Nanobody variants against a DUF4314 domain-containing protein

We start with a nanobody that rests all three CDR loops and part of its framework against its target, a DUF4314 domain-containing protein from Eubacteriales. Every structure and binding effect here is predicted, and none is measured.

The target sequence: MNANQWNYRVQYARDHYPPGTRVRLLNMPDDPQPIPPGTTGTVLAVDDAGQLLMNWDNGRALSLLPGTDSFEVISRPKAKDVQRHKGEAR

The starting design: EVQLVESGGGLVQPGRSLTLSCAASGFTVSTYVMGWYRQAPGKQRELVAAIGGDIINYADSVKGRFTISRDNAKNSIYLQMNSLRPEDTALYYCAALGPKSDDLEVYWGQGTQVTVSS

Predicted structure:
């Protein structure tokens, strides 16, 4: 992957997995101590290598690797939402 | 009603220290993933430190200089910032990220300014 493709992937991840994004792991094929499939967690940030820094609900902190690991997004925060009250608009 | 109120920012010289505070209401901080984020002009908001359960995360750029802590009795989180550098100049935000995941809402404070300059 050349530098332009790498930068695009990092920016893509930052745009699509903002802090507070909830995910469920489906498969983590290349780790000796993987997060168990079905585990959910919260994205803290995307680092400069394009890894998702995680707070997993089972107490693990192992990063999630987009493009290598399989996961599904459960929910995304409303990152530009000035309506910070649940379900109410005024 | 959820509120996050940051305080403790200011103008300081390089090498000095500051403590930021974030007082939360409307939820219990110990049940959330809580964090400090910062945004310098023209840059993206970035993680500084986060605390969730027993897990603490730091950005590489602040490790060894900054310490996040939580006081459950005061329903607050803190950021101790030592050995401050001009590059730490930013608007610092308190955030509540979850695990209240069924809500699509992330709560952000209004921010407290930290300026490190001679």
């Amino acid at each position: 992957m050349n530098a332009n493709q790498w930068n695009y992937r990092v920016q893509y991840a930052r745009d699509h997995y903002p802090p507070g994004t909830r995910v469920r792991l489906l498969n983590m094929p290349d780790d000796p101590q993987p997060i168990p499939p079905g585990t959910t967690g919260t994205v803290l940030a995307v680092d400069d290598a394009g890894q998702l820094l995680m707070n997993w609900d089972n107490g693990r902190a192992l990063s999630l690797l987009p493009g290598t690991d399989s996961f599904e997004v459960i929910s995304r925060p409303k990152a530009k939402d000035v309506q910070r009250h649940k379900g109410e608009a005024r | 009603e959820v509120q996050l109120v940051e305080s403790g920012g200011g103008l300081v010289q390089p090498g000095r220290s500051l403590t930021l505070s974030c007082a939360a209401s409307g939820f219990t901080v110990s049940t959330y993933v809580m964090g400090w984020y910062r945004q310098a002009p023209g840059k993206q908001r970035e993680l500084v430190a986060a605390i969730g359960g027993d897990i603490i995360n730091y950005a590489d750029s602040v490790k060894g200089r900054f310490t996040i802590s939580r006081d459950n009795a005061k329903n607050s989180i803190y950021l101790q910032m030592n050995s401050l550098r001009p590059e730490d100049t930013a608007l610092y935000y308190c955030a509540a990220l979850g695990p209240k995941s069924d809500d699509l809402e992330v709560y952000w404070g209004q921010g407290t300014q930290v300026t490190v300059s001679s």

Numbering runs sequentially along each chain, not by an antibody scheme. The binder's Tyr37, Ala50, Asn57 and Leu97 gather around target Leu44, while the far end of CDR3 lies along the target from Ser75 onward. Each round edits the best binder so far, which we call the parent sequence.

Round one is Asp103Thr+Glu105Asp, in CDR3. Asp103 has no stable contact, and Glu105 grazes target Arg84, His85 and Lys86. The predicted effect on binding is severely detrimental. No reliable pose emerges, and either edit could be responsible.

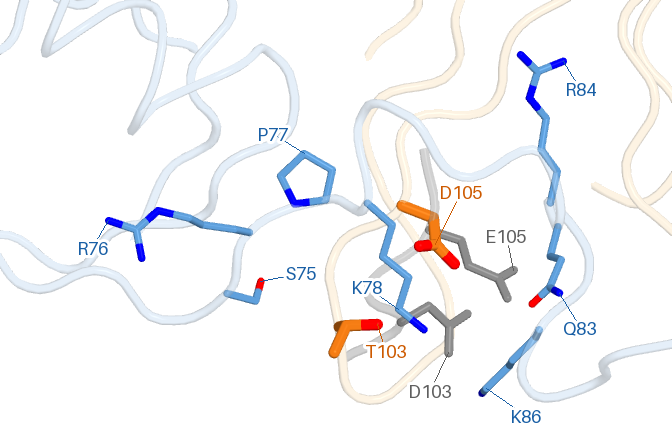
Asp103Thr+Glu105Asp overlaid on the parent's pose near target Lys78, Arg84 and Lys86, with old side chains gray, new ones orange and target residues blue. Each close-up shows one of several predicted models, with close polar atoms joined by dashes; a bond that most other predictions lack is treated as absent in the text.

Round two tries Glu105Gln alone, beside that same basic stretch. Modelled engagement of the target wanes sharply, leaving no dependable pose. Glutamine keeps the size but drops the charge, so electrostatic attraction probably matters.

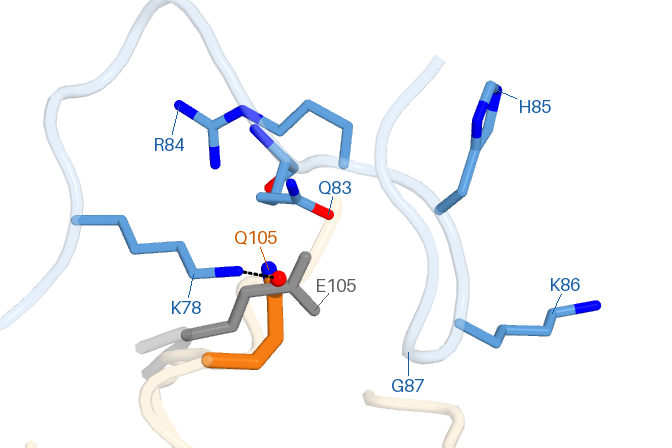
Glu105Gln beside target Arg84, His85 and Lys86.

Round three gives the same glutamate a shorter amide, Glu105Asn. In terms of predicted binding, this is a long step backward from the parent sequence. Placement is again uncertain. Both charge and reach may count, and Glu105 stays.

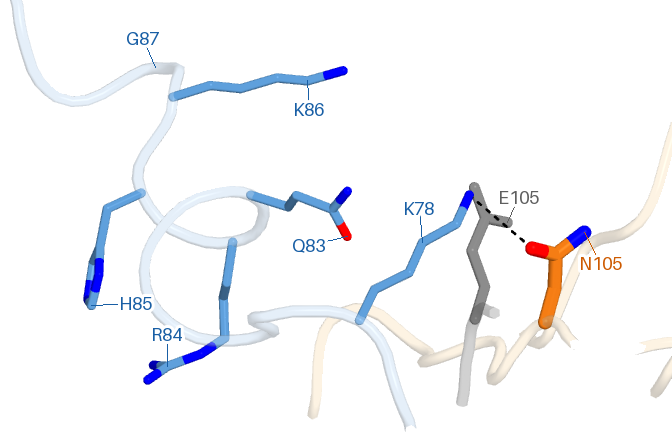
Glu105Asn near target Arg84, His85 and Lys86.

Round four is Ile55Thr+Ser101Phe. Ile55, in CDR2, rests on target Gly59, and Ser101, in CDR3, brushes target Arg22. Here the pair raises predicted binding and is carried forward. Thr55 hydrogen-bonds to the target's Gly59 backbone and touches its Ala61, while Phe101 finds no lasting partner. Binder Asn57 gains a hydrogen bond and Leu104 loses one. A hydroxyl plausibly suits this target loop's exposed backbone.

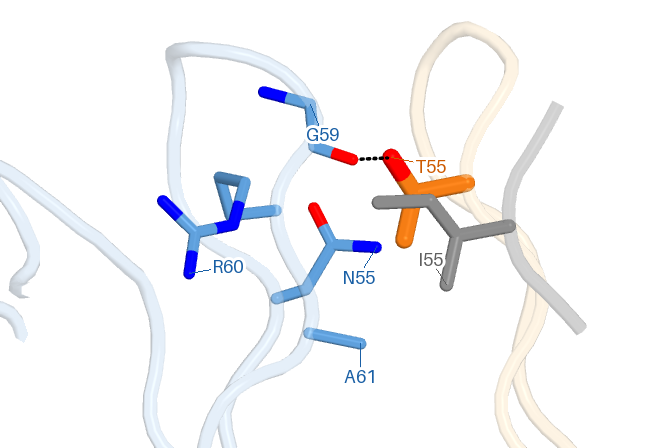
Ile55Thr with target Gly59, Arg60 and Ala61.

Round five is Val33Ile+Phe101Ser. Val33, in CDR1, leans on target Asn55, and Phe101 is unengaged. Compared with the parent sequence, the pair is predicted to enhance affinity, and we keep both edits. Ile33 also reaches target Thr42, and framework Tyr37 and Gln44 gain packing. The restored serine is idle, so the larger side chain at 33 may be what helps.

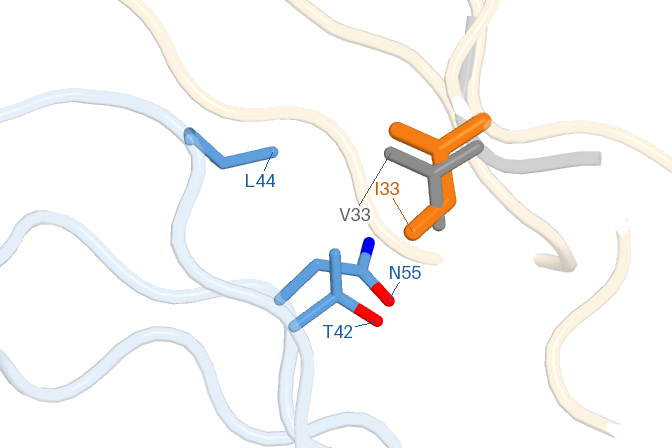
Val33Ile with target Thr42, Leu44 and Asn55.

Round six is Ile56Thr+Leu97Ile+Val106Phe. Ile56 has no regular partner, Leu97 covers target Pro19 and Leu44, and Val106 meets target Pro77 and pairs backbones with Lys78 and Lys80. The computed effect on binding is detrimental. Ile97 now touches only target Gly20, and Phe106 moves to target Pro19, losing the Lys78 bond. Those losses may outweigh a new salt bridge from binder Asp103 to target Lys78.

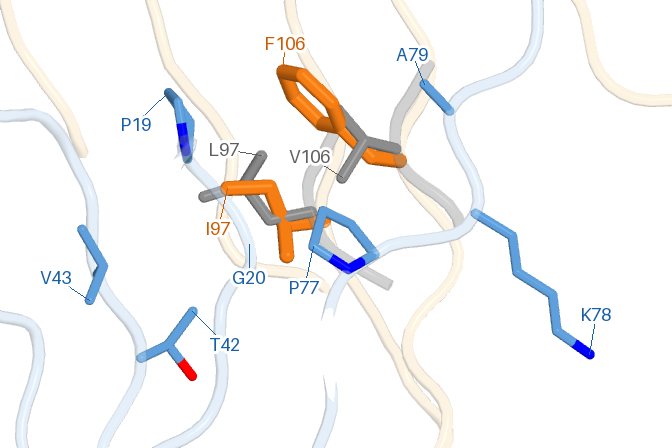
Leu97Ile+Val106Phe among target Pro19, Gly20, Pro77 and Lys78.

Round seven is Gly52Asn+Tyr107His. The Gly52 backbone, in CDR2, bonds to target Asn55, and Tyr107 lies against target Lys80 and Val82. Predicted engagement persists essentially unchanged, so the parent sequence stands. In a shifted pose, Asn52 bonds to and packs against target Asn55, perhaps compensating as His107 disengages and Leu97 leaves target Leu44.

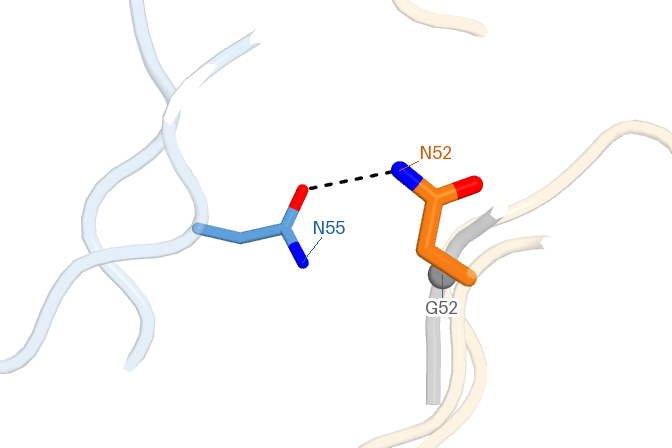
Gly52Asn beside target Asn55.

Round eight is Leu104Glu+Tyr107Leu. Leu104 sits against target Gly20, Arg22 and Pro77, with Tyr107 placed as before. For predicted binding, this is a major step backward. No convincing pose remains, possibly because a charge enters a packed site or an aromatic ring is lost.

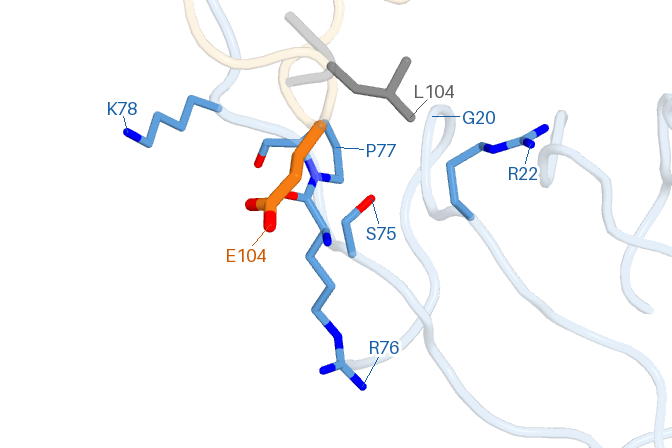
Leu104Glu overlaid on the parent's pose near target Gly20, Arg22 and Pro77.

Round nine, Ala50Ile+Leu104Tyr, enlarges both that leucine and the CDR2 alanine touching target Leu44. Here the edits lower predicted binding. Both positions keep their partners, and Tyr104 adds a bond to the target's Gly20 backbone, but binder Gly52 and Thr55 lose their hydrogen bonds and Asn57 its packing. The extra bulk may displace CDR2.

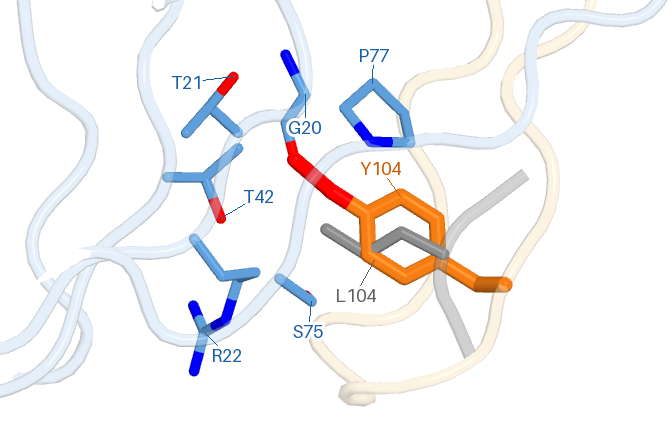
Leu104Tyr with target Gly20, Arg22 and Pro77.

Round ten, Leu104Ala, trims the side chain lying on target Gly20, Arg22 and Pro77. It is predicted to enhance affinity over the parent sequence, and we adopt it. The binder repositions, with Ala104 against target Ser75, Arg76 and Pro77 and its backbone bonded to Ser75. Binder Leu97, Ser101 and Asp102 gain contacts too, suggesting that a small residue lets CDR3 settle closer.

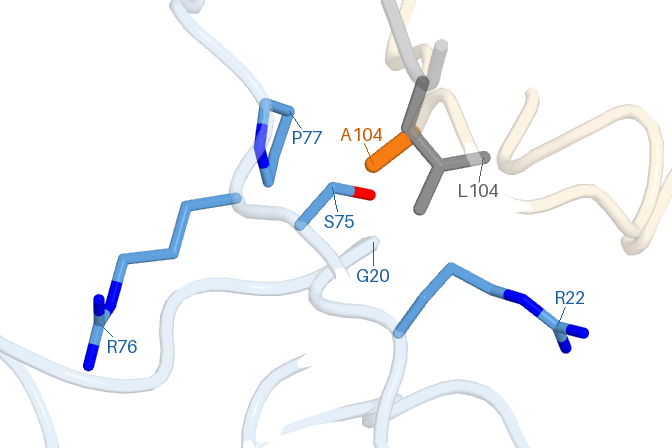
Leu104Ala with target Ser75, Arg76 and Pro77.

Round eleven is Lys100Arg+Asp103Gly+Ala104Leu. Lys100 skims target Arg22 and Asn55 through Asp57, Asp103 grazes target Ser75, and Ala104 holds its new contacts. The expected effect on binding is strongly detrimental, with no trustworthy pose. Leu104 allowed a pose earlier, so the arginine or the flexible glycine probably contributes.

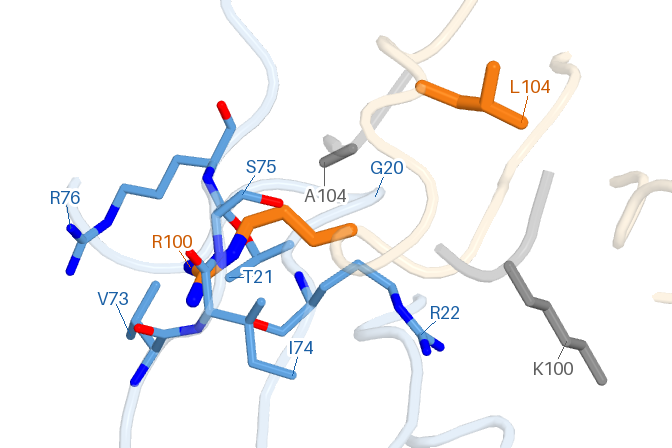
Lys100Arg+Ala104Leu overlaid on the parent's pose near target Arg22, Ile74 and Ser75.

Round twelve, Thr55Ile+Lys100Glu, replaces the threonine bonded to target Gly59 and that loosely placed lysine. Modelled engagement holds about level, and neither edit is kept. The pose adjusts, with Ile55 against target Asn55, Gly59 and Arg60, and Glu100 against target Asp57 despite their like charges. Packing may substitute for the hydrogen bond.

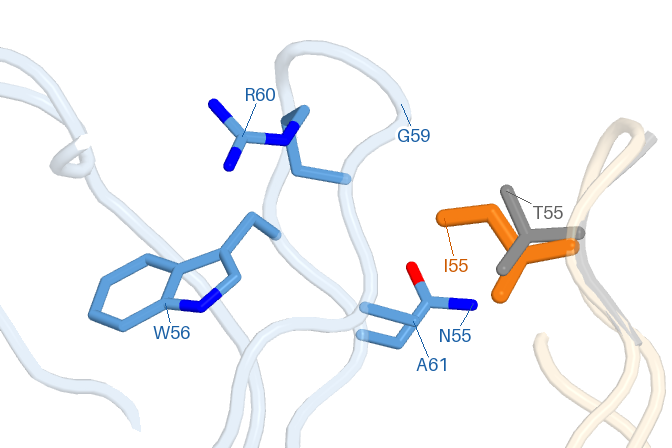
Thr55Ile with target Asn55, Gly59 and Arg60.

Round thirteen is Asp102Pro+Asp103Leu. Asp102 touches target Ile74 and bonds through its backbone to target Ser75, which Asp103 brushes. In predicted binding, the pair falls far behind the parent sequence. It cannot be placed reliably. Proline may distort the loop, or losing acidic residues may hurt near this basic surface.

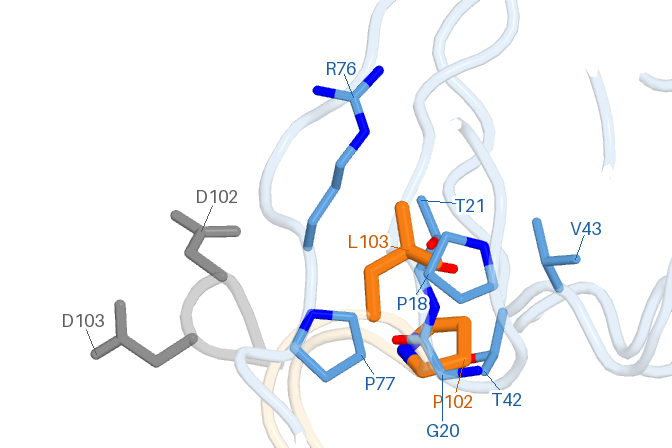
Asp102Pro+Asp103Leu overlaid on the parent's pose near target Gly20, Arg76 and Pro77.

Round fourteen is Lys100Glu+Tyr107Gln. Lys100 still makes only glancing contact, and Tyr107 now rests on target Gln83. Here the edits lower computed binding drastically, and no clear pose survives. Glu100 was tolerated in round twelve, so suspicion falls on losing the ring.

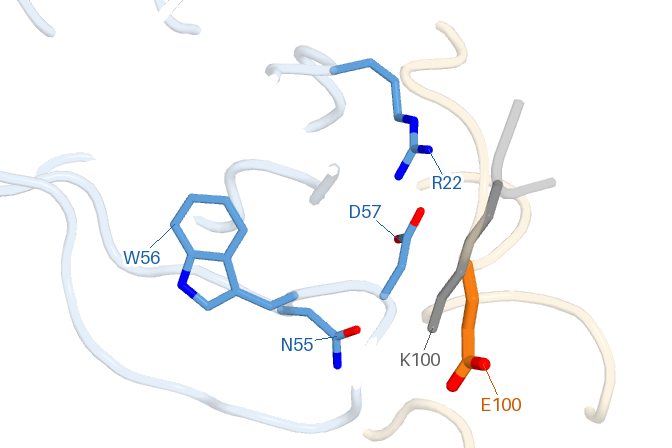
Lys100Glu overlaid on the parent's pose near target Arg22 and Asp57.

Round fifteen, Lys100Met+Tyr107Phe, starts from those same contacts. It is predicted roughly to preserve affinity, and the parent sequence stays. Met100 is unengaged in the altered pose, and Phe107 meets target Lys80. The ring at 107 seems to matter more than its hydroxyl.

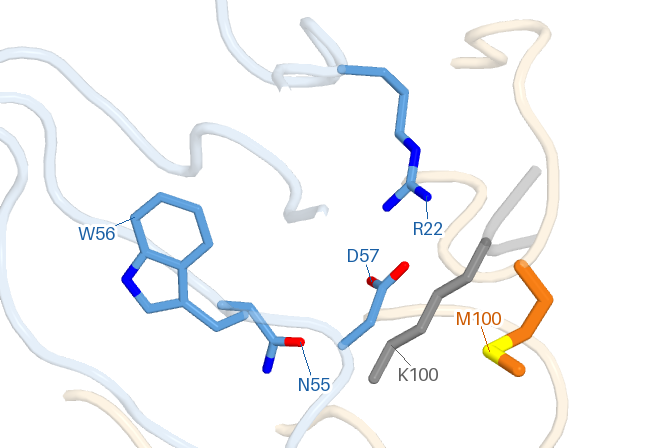
Lys100Met near target Arg22, Asn55 and Asp57.

Round sixteen is Asn57Val+Gly98Arg+Lys100Glu. Asn57 touches target Leu44, Gly98 has no lasting contact, and Lys100 remains peripheral. The predicted effect on binding is favorable, and all three are kept. Val57 stays on target Leu44, Arg98 grazes target Arg22 and Thr42, and Glu100 lies against target Asp57, bonding through its own backbone. Valine may better suit its hydrophobic partner, but no edit can be credited alone.

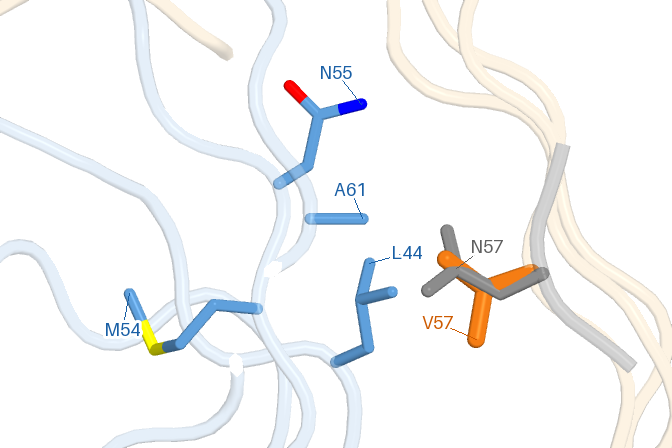
Asn57Val with target Leu44, Met54 and Asn55.

Round seventeen is Leu97Tyr+Ser101Thr. Leu97 nestles among target Pro19, Gly20, Thr42 and Leu44, and the Ser101 backbone bonds to target Arg22. Predicted engagement wanes steeply. Both positions retain their partners, while framework Trp108 loses target Pro19 and Leu47 gains target Ala45. These contacts do not explain so large a drop.

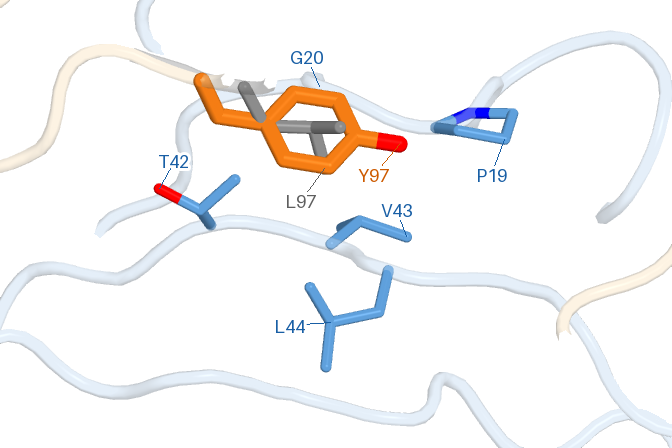
Leu97Tyr among target Pro19, Gly20, Thr42 and Leu44.

The best design overall comes from round sixteen. It carries Val33Ile+Ile55Thr+Asn57Val+Gly98Arg+Lys100Glu+Leu104Ala, has a confidently modelled interface, and is predicted to bind far better than the start.

Its sequence: EVQLVESGGGLVQPGRSLTLSCAASGFTVSTYIMGWYRQAPGKQRELVAAIGGDTIVYADSVKGRFTISRDNAKNSIYLQMNSLRPEDTALYYCAALRPESDDAEVYWGQGTQVTVSS

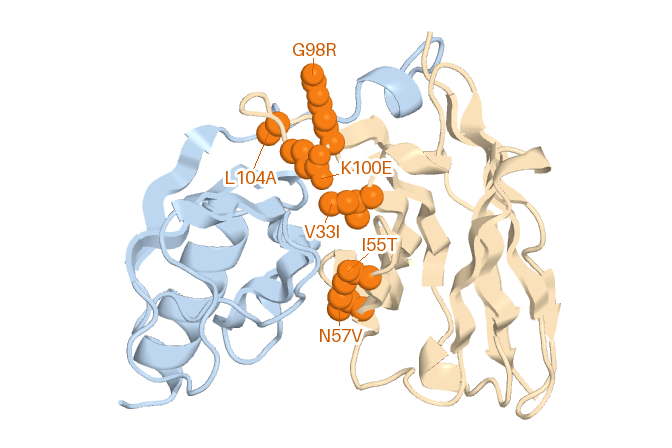
The final complex, with the target pale blue, the binder pale orange and side chains that differ from the start as orange spheres.

So what does this target want? The predictions favor hydrophobic cover over its Pro19, Thr42 and Leu44, supplied by binder Ile33, Tyr37, Leu47, Ala50, Val57, Leu97 and Trp108. They favor a small residue at binder position 104, with the CDR3 backbone bonding to target Arg22 and Ser75. Binder Thr55 suits the backbone of target Gly59, though isoleucine can be tolerated. They also favor keeping the binder's Glu105 and, less certainly, an aromatic ring at 107.

The clearest thing to avoid is neutralizing Glu105, however light its contacts look. Extra bulk at binder positions 50 and 104, and replacing Leu97, Asp102 or Asp103, also fare poorly in the predictions, though those warnings rest mostly on combined edits.